# Mutations at the Interface of a Nanobody and Bermanella DsrH

The surface that the nanobody covered on its target, the DsrH protein from Bermanella, spanned exposed strand residues, neighbouring loops and one side of a helix. It offered a mixture of backbone groups, amides, charges and hydrophobic side chains.

Target sequence (possibly one domain of the protein): MSHSNNLHLVQRSPFTHSSLKDCLNVASENDSILLMQDGVFALQQSLNPKQAIYAIKADCLARGLDTNLQNVQYLSMDEMVTLCSQHKQSISWF

Starting nanobody (VHH, 124 residues): QVQLVESGGGLVQAGDSLTLSCAASGRTSFIAGMGWFRQHPGKEREFVASIRFIDGNTYYADSVKGRFTISRDDVKNMVYLQMNSLKPEDTAVYYCAASSNNEGLTLVEGYLYWGQGTQVTVSS

In silico complex, binder last:
């Protein structure tokens, strides 16, 4: 499998919550991170994590964020379901 | 951060088949899709085929539909281009490319990482 064991769902802004920071402190290099809801505001900062970064496209568009960033894969909800099925488990950070 | 190495090119006769391989190494967990492009002498690179990693969807240029098949072995980080019913018009340098964004996989501009290319020559 080309993806990691765990998928981390980060739903809160790094500007108001420590969810992403806490997630990155425990995530393994082979885990993946999915930014959703206000979690997509993390894309406004320089991110250089070892983990693959995904973001819900609709959440980005609703907040006026670009969907053209390199090293970020923008997903529909159907693609999110597919991504979840490719990981051992999902862990929510809210 | 991603390195791509093509192999499998060569000289074949019209009507023959050939399989190109592309090995990806480095930060491969960030790859959203891979594709094949080709460059005829004196011309720009043109799209041939691509595969989107999240759903496995494939895309083909009209000139190769039905003759070429792109496939992926994600365990080995390999992408293949099976080229059947080759024509002299398929003669070109073939490039493997990888994108870290899953949009624009049929466009040269959608790809950040490129291999060195492998020559395919189809004689009549």
């Amino acid at each position: 499998m080309s993806h990691s064991n765990n998928l981390h769902l980060v739903q809160r802004s790094p500007f108001t919550h420590s969810s992403l920071k806490d997630c990155l402190n425990v995530a393994s290099e082979n885990d993946s991170i999915l930014l959703m809801q206000d979690g997509v505001f993390a894309l406004q900062q320089s991110l250089n994590p070892k983990q693959a970064i995904y973001a819900i496209k609709a959440d980005c568009l609703a907040r006026g964020l670009d969907t053209n960033l390199q090293n970020v894969q923008y997903l529909s909800m159907d693609e999110m379901v597919t991504l979840c099925s490719q990981h051992k488990q999902s862990i929510s950070w809210f | 951060q991603v390195q791509l190495v093509e192999s499998g090119g060569g000289l074949v006769q019209a009507g023959d088949s050939l399989t190109l391989s592309c090995a990806a190494s480095g930060r491969t967990s960030f790859i959203a899709g891979m594709g094949w492009f080709r460059q005829h002498p004196g011309k720009e690179r043109e799209f041939v085929a691509s595969i989107r990693f999240i759903d496995g969807n494939t895309y083909y240029a009209d000139s190769v539909k039905g003759r070429f098949t792109i496939s992926r072995d994600d365990v080995k980080n390999m992408v293949y281009l099976q080229m059947n019913s080759l024509k002299p018009e398929d003669t070109a340098v073939y490039y493997c490319a990888a994108s870290s964004n899953n949009e624009g996989l049929t466009l040269v501009e959608g790809y950040l990482y490129w291999g060195q290319g492998t020559q395919v020559t189809v004689s009549s």

All structures were computed models of the complex, and all binding outcomes were predictions drawn from them rather than measurements. Numbering runs sequentially along each chain and follows no antibody scheme.

At the outset, the binder's CDR1 rested on target residues Lys50 to Ala52 and Gln73, and CDR2 met the helix at Glu79 and Leu83. CDR3 ran along the target from Leu69 to Tyr74, and its Glu103 formed a salt bridge with target Lys57. A script chose the mutations, all in the binder, and each variant was built on and compared with the best design so far, the incumbent.

## Ile54Met + Asn102Thr + Tyr113Asn

Incorporating these three mutations was predicted to reduce affinity. In the binder, Ile54 of CDR2 had packed against target Glu79 and Leu83, while in CDR3, Asn102 had hydrogen-bonded to the backbone of target Tyr74 and Tyr113 had grazed target Asn71. The variant could not be placed reliably, and no single mutation could be blamed.

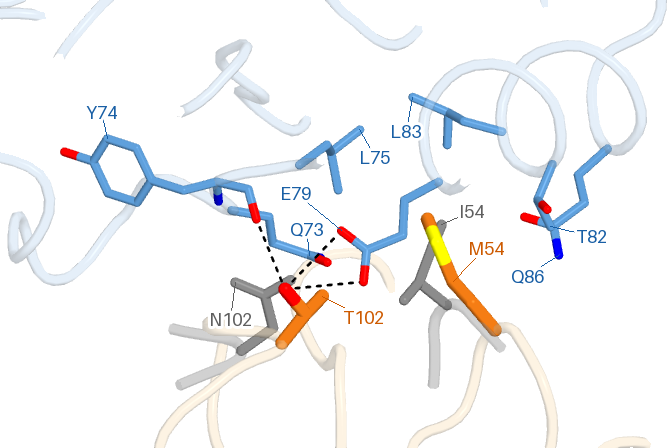
Ile54Met and Asn102Thr near target Tyr74, Glu79 and Leu83, with old side chains gray, new ones orange and target residues blue. Each close-up shows one of several predicted models, with close polar atoms joined by dashes; the text follows the consensus of the predictions, so the two can differ.

## Ser29Phe + Asn101Glu + Asn102Leu

With this set in place, predicted binding was weaker than for the incumbent. Ser29 in CDR1 had only brushed target Ala52, but the two CDR3 asparagines had bonded to the target backbone at Leu69 and Tyr74. No dependable complex emerged. Losing both amides was a plausible cause, although the added phenylalanine may also have contributed.

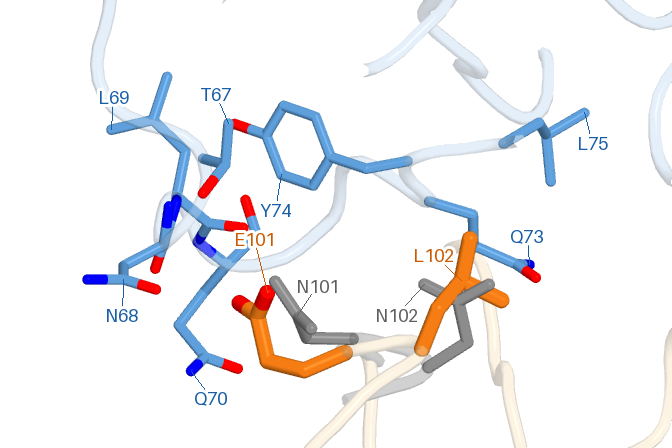
Asn101Glu and Asn102Leu, laid onto the earlier design's pose, near target Leu69, Gln73 and Tyr74.

## Val108Ala

The modelling marked Val108Ala as probably a neutral change. Neither side chain at this CDR3 position made lasting contact with the target, so trimming it apparently cost nothing. The incumbent was retained.

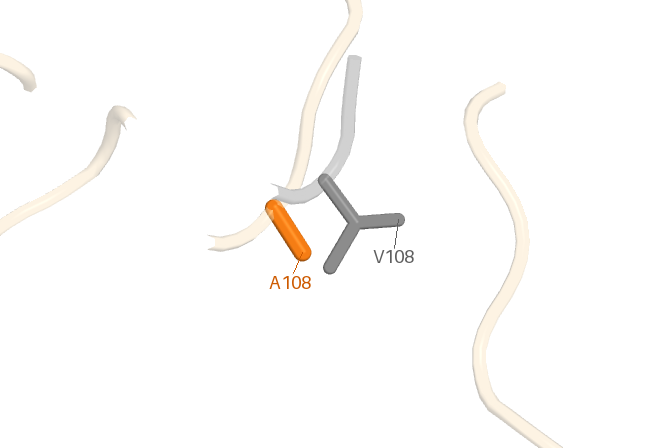
Val108Ala, with no target residue close enough to be drawn.

## Arg27Leu + Ser100Ile + Asn101Gly

Introducing this trio was expected to lower affinity. Arg27 in CDR1 had lain at the edge of target Pro49. In CDR3, Ser100 had hydrogen-bonded to target Gln70 and Asn71, and Asn101 to the backbone of target Leu69. The variant's position was uncertain, perhaps because none of the new residues had a polar side chain to offer this polar loop.

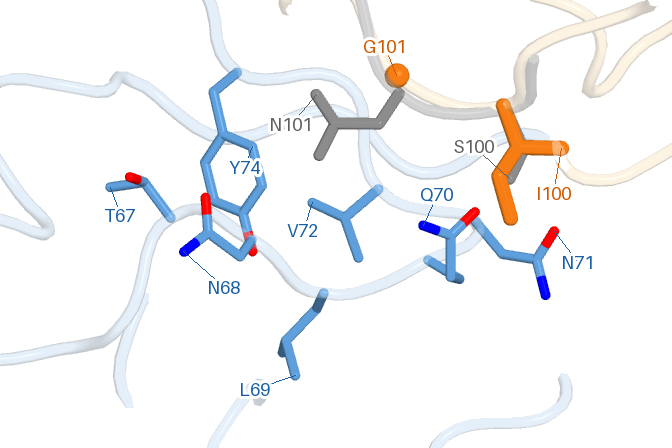
Ser100Ile and Asn101Gly, superimposed on the earlier pose, near target Leu69, Gln70 and Asn71.

## Ser100Gln

With Ser100Gln alone, modelled binding fell below the incumbent's. The binder's short serine had tucked against target Asn71, bonding to it and to Gln70. Glutamine is also polar but reaches farther, and in this sequence it gave no credible pose. The starting design may have depended on the serine's bonds.

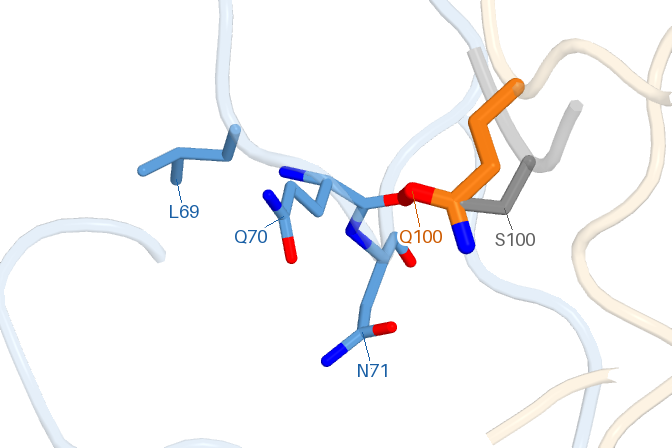
Ser100Gln beside target Leu69, Gln70 and Asn71.

## Asp55Asn

Asp55Asn emerged from the predictions as probably a far better binder. Aspartate at this CDR2 position had put a negative charge close to target Glu79. Asparagine, nearly the same shape but neutral, donated a hydrogen bond to that carboxylate, so a likely repulsion became an attraction.

The neighbouring contacts grew too: binder Arg52 bonded to the backbone of target Tyr74, and binder Ile54 and Asn101 packed on target Leu75 and Leu69, respectively. This variant became the incumbent.

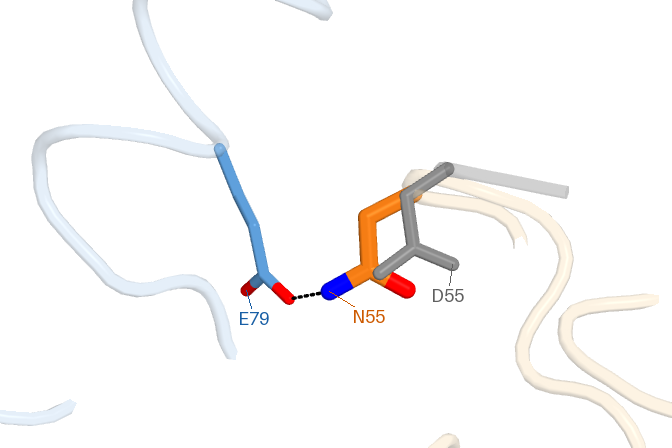
Asp55Asn beside target Glu79.

## Asn101Thr

Incorporating Asn101Thr was predicted to weaken binding. The binder's asparagine had bonded to the backbone of target Leu69 and packed on Leu69, Gln70 and Tyr74. The shorter threonine bonded instead to the backbone of target Val72, and binder Glu103 lost its contact with target Thr67. In this setting the new bond apparently did not repay the lost packing.

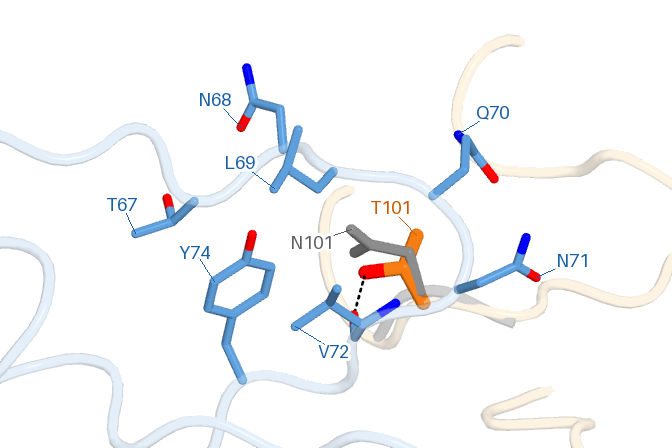
Asn101Thr among target Leu69, Gln70, Val72 and Tyr74.

## Ala32Gly + Asn101Thr + Gly110Val

With these mutations together, computed binding was stronger than for the incumbent. Ala32 in CDR1 had packed on target Gln73, which glycine scarcely reached. Thr101 made the same exchange of contacts as before, and position 110 in CDR3 had no persistent target contact with either residue. Binder Leu112 gained packing on target Gln70.

Because Asn101Thr alone had fared worse, the gain presumably required one or both of its companions, though the contacts did not reveal how. All three were carried forward.

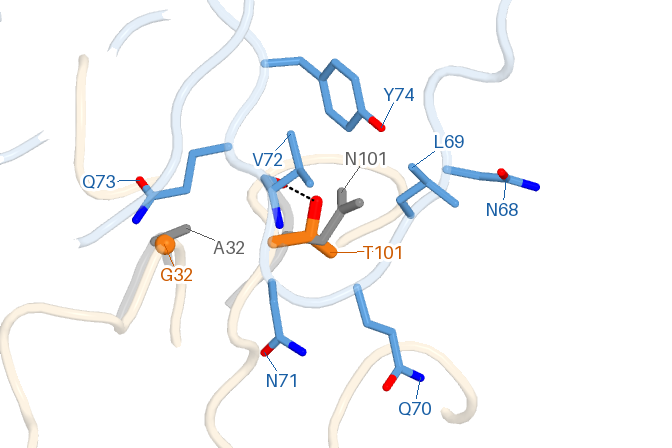
Asn101Thr and Ala32Gly near target Leu69, Val72 and Gln73.

## Gly32Trp

The models rated Gly32Trp as probably a far worse binder. Even without a side chain, the binder's glycine had lightly touched target Gln73. With tryptophan no convincing complex formed, suggesting that there was too little room for an indole ring.

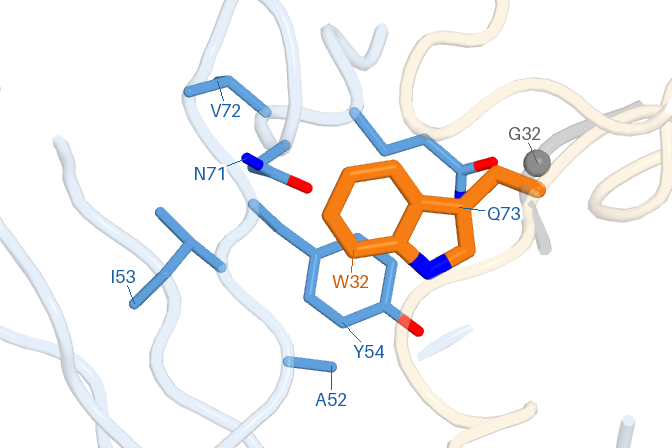
Gly32Trp near target Ala52, Tyr54 and Gln73.

## Gly32Lys

Substituting lysine at the same position was expected to reduce affinity sharply. Lysine is slimmer and more flexible than tryptophan, yet it too left the binder without a trustworthy pose. Since alanine and glycine had both been accommodated opposite target Gln73, size was the simplest explanation.

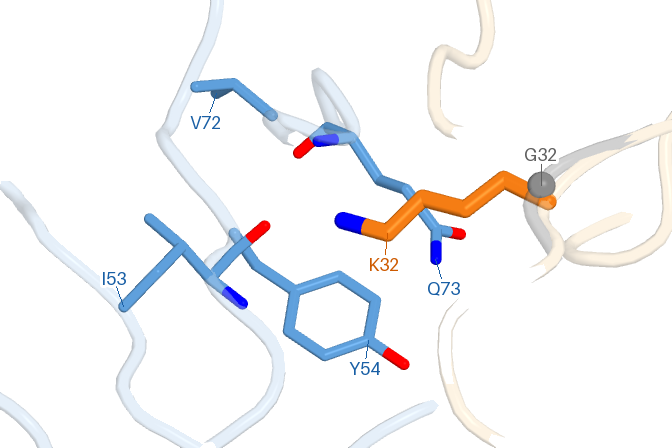
Gly32Lys, laid onto the earlier pose, near target Tyr54, Val72 and Gln73.

## Ser100Thr

With Ser100Thr in place, predicted binding was about the same as the incumbent's. Threonine kept the hydroxyl group, preserved the binder's hydrogen bonds and packing with target Asn71, and added a bond to target Gln70. That addition brought no evident benefit, and serine stayed.

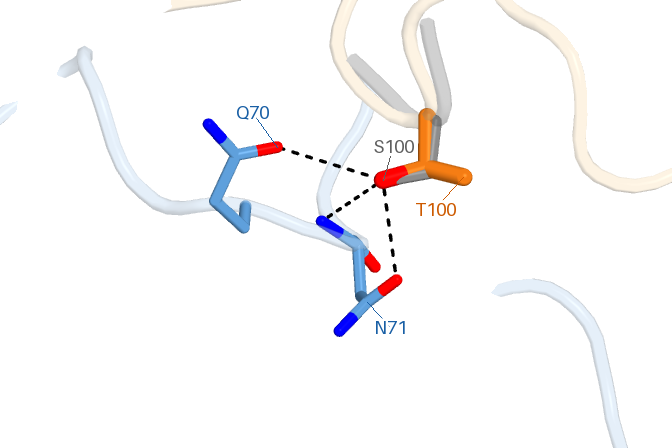
Ser100Thr beside target Gln70 and Asn71.

## Ser100Gln + Asn102Val + Leu112Tyr

This CDR3 combination was computed to be probably a far worse binder. Ser100 had bonded to target Asn71, Leu112 had rested on target Gln70, and Asn102 had packed on target Gln73 and Tyr74 while bonding to the latter's backbone. No reliable arrangement was found. Valine has no polar side chain to make such a bond, but the three effects could not be separated.

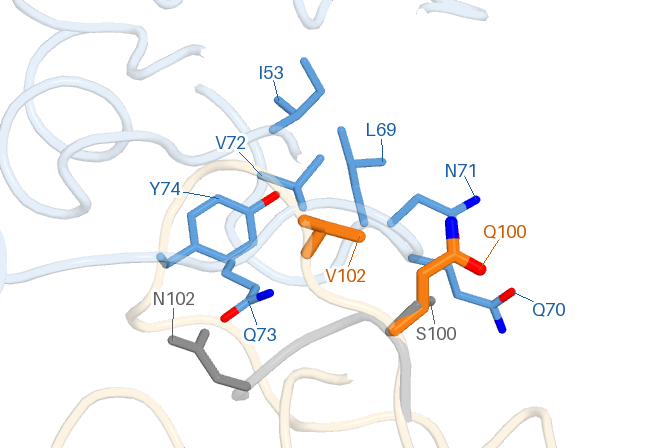
Ser100Gln and Asn102Val, placed on the earlier pose, along target Gln70 to Tyr74.

## Ile54Met

Incorporating Ile54Met by itself was predicted to lower affinity. The binder's isoleucine had packed on target Leu75, Glu79 and Leu83. Methionine kept the first two but exchanged Leu83 for the target's own Tyr54. A compact, branched side chain may have suited this patch better than a long, flexible one.

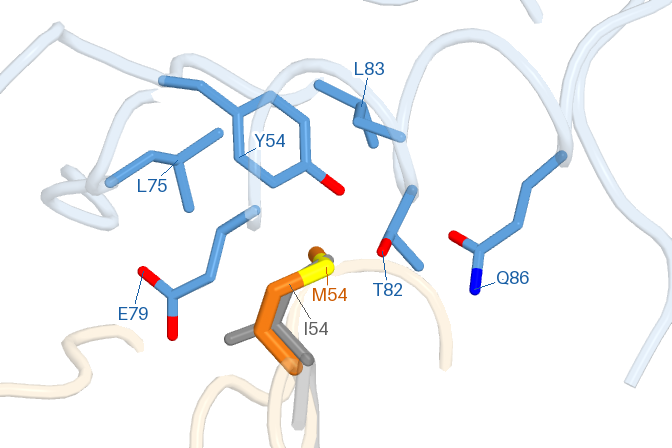
Binder Ile54Met among target Tyr54, Leu75, Glu79 and Leu83.

## Ile54Trp

With tryptophan there instead, modelled binding was far weaker than for the incumbent. The isoleucine's packing between strand and helix gave way to an ill-defined complex. Together with the methionine result, this suggested that hydrophobicity was insufficient and that shape mattered.

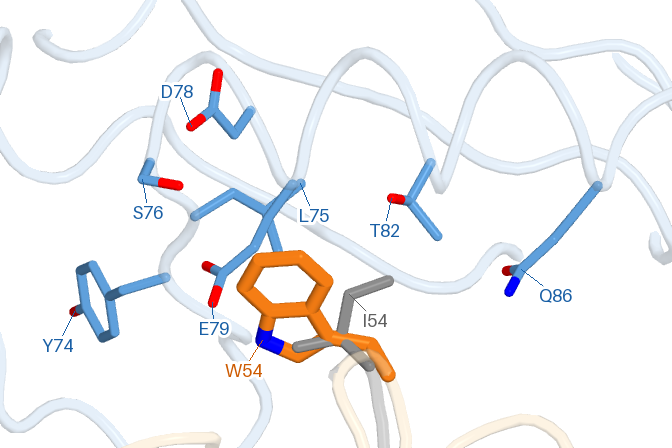
Ile54Trp, superimposed on the earlier pose, near target Leu75, Glu79 and Thr82.

## Thr101Arg + Asn102Asp + Glu103Asn

The predictions labelled this run of CDR3 mutations as probably a far worse binder. The original residues had bonded to the target backbone at Val72 and Tyr74 and formed the salt bridge with target Lys57. The variant could not be positioned with confidence. Added bulk at 101, loss of a side-chain donor at 102 and loss of charge at 103 were all possible causes.

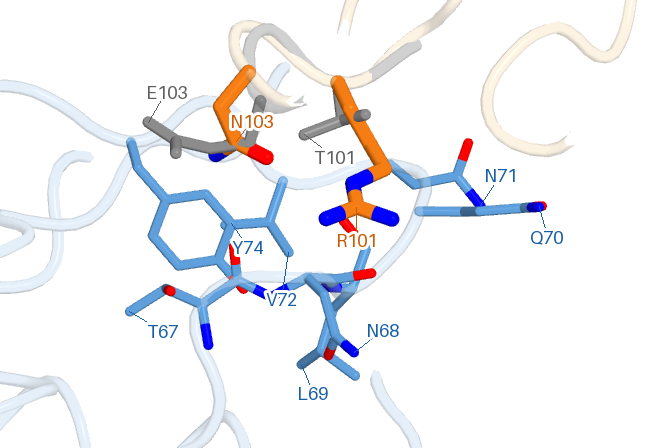
Glu103Asn and Thr101Arg, laid onto the earlier pose, near target Thr67, Val72 and Tyr74.

## Asn102Tyr

Introducing Asn102Tyr was expected to cause a large drop in affinity. The binder's asparagine had fitted against target Gln73 and Tyr74 and bonded to the Tyr74 backbone, whereas tyrosine yielded no dependable pose. This isolated mutation supported the inference that a small amide suited the site, consistent with the setbacks in every other variant that replaced it.

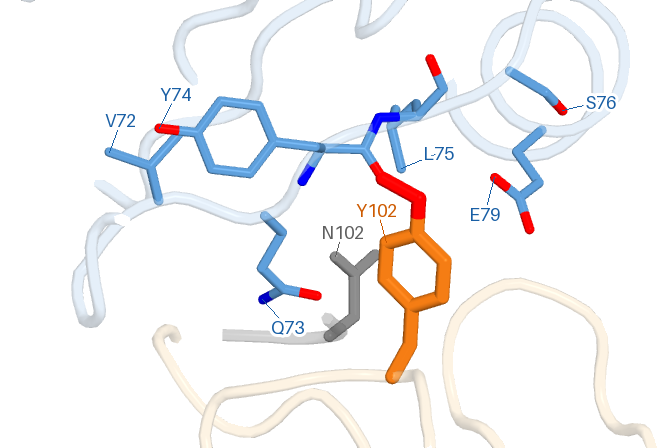
Asn102Tyr near target Gln73, Tyr74 and Leu75.

## Phe30Arg

With Phe30Arg in place, computed binding roughly matched the incumbent's. Arginine at this CDR1 position packed on target Gln51 and Ala52, as phenylalanine had, and also on Lys50. Meanwhile binder Ser100 lost its hold on target Asn71, and binder Thr101 and Glu109 gained backbone hydrogen bonds with target Gln70. These changes may have offset one another, and phenylalanine was kept.

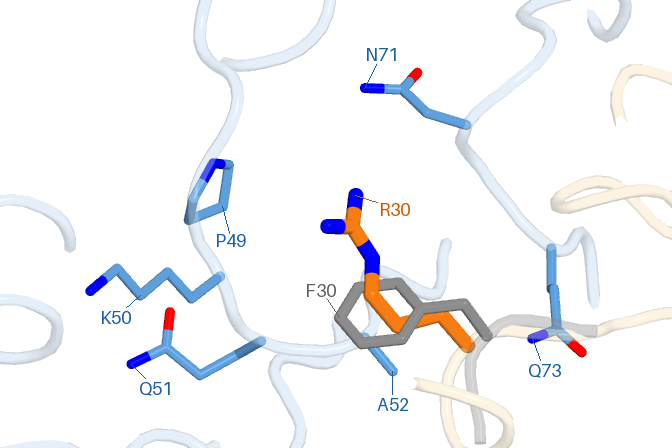
Phe30Arg near target Lys50, Gln51 and Ala52.

## Ser100Gln

On the current incumbent, the models marked Ser100Gln as probably a better binder. Glutamine gave up the serine's bonds to target Asn71 and merely skimmed target Gln70 to Gln73. Binder Thr101 gained packing and a backbone-to-backbone hydrogen bond with target Gln70, while binder Leu112 left that residue. Binder Ile54 shifted from target Leu83 to Thr82.

Glutamine's own contacts did not explain the gain, which may have come from a resettling of the loops. The same mutation had hurt the starting design, so its effect appeared to depend on the mutations acquired since. It was carried forward.

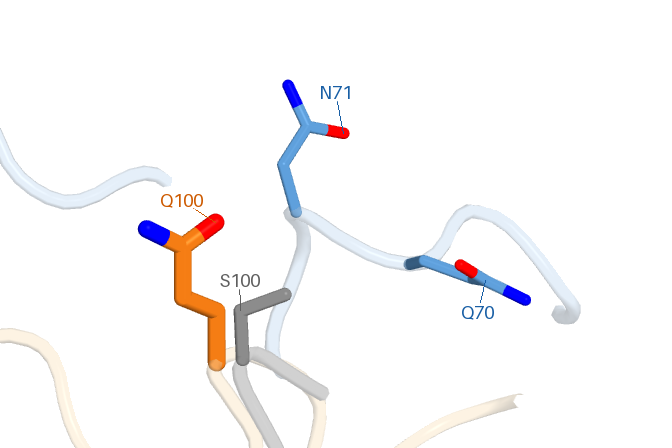
Ser100Gln beside target Gln70 and Asn71.

## The resulting design

The best design overall carried Ala32Gly + Asp55Asn + Ser100Gln + Asn101Thr + Gly110Val. Its interface was modelled with confidence, and it was predicted to bind far better than the starting nanobody.

Final sequence: QVQLVESGGGLVQAGDSLTLSCAASGRTSFIGGMGWFRQHPGKEREFVASIRFINGNTYYADSVKGRFTISRDDVKNMVYLQMNSLKPEDTAVYYCAASQTNEGLTLVEVYLYWGQGTQVTVSS

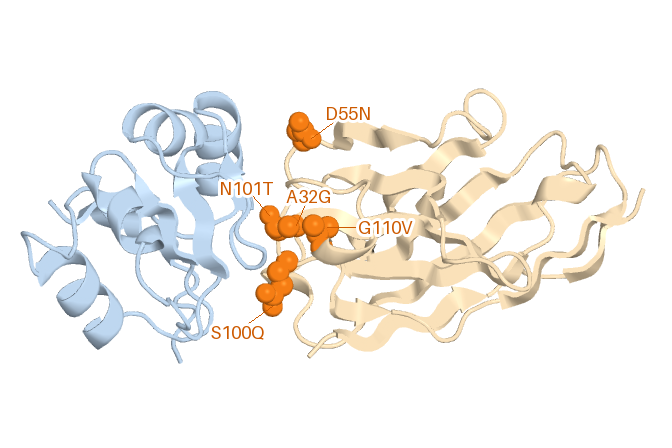
The whole final complex, with the target pale blue, the binder pale orange and side chains that differ from the start as orange spheres.

## What the target wanted from a binder

At the target helix, the predictions favored complementing Glu79 with the binder's positive Arg52 and neutral, hydrogen-bonding Asn55. Removing the negative charge at 55 gave the clearest gain. Between them, binder Ile54 provided a compact hydrophobic fit against target Leu75, Glu79 and Thr82.

Along target Leu69 to Tyr74, they favored small polar residues able to reach the backbone: binder Asn102 for Tyr74, and Thr101, in suitable company, for Leu69, Gln70 and Val72. Binder position 100 accepted serine, threonine or glutamine, depending on context. At the margins, binder Glu103 paired with target Lys57 and binder Arg27 with target Glu29, although neither was tested alone. Binder position 30 could cover target Lys50 to Ala52 with either phenylalanine or arginine.

The predictions favored keeping binder position 32 very small opposite target Gln73. They argued against an acid at 55, methionine or tryptophan at 54, and replacement of the asparagine at 102.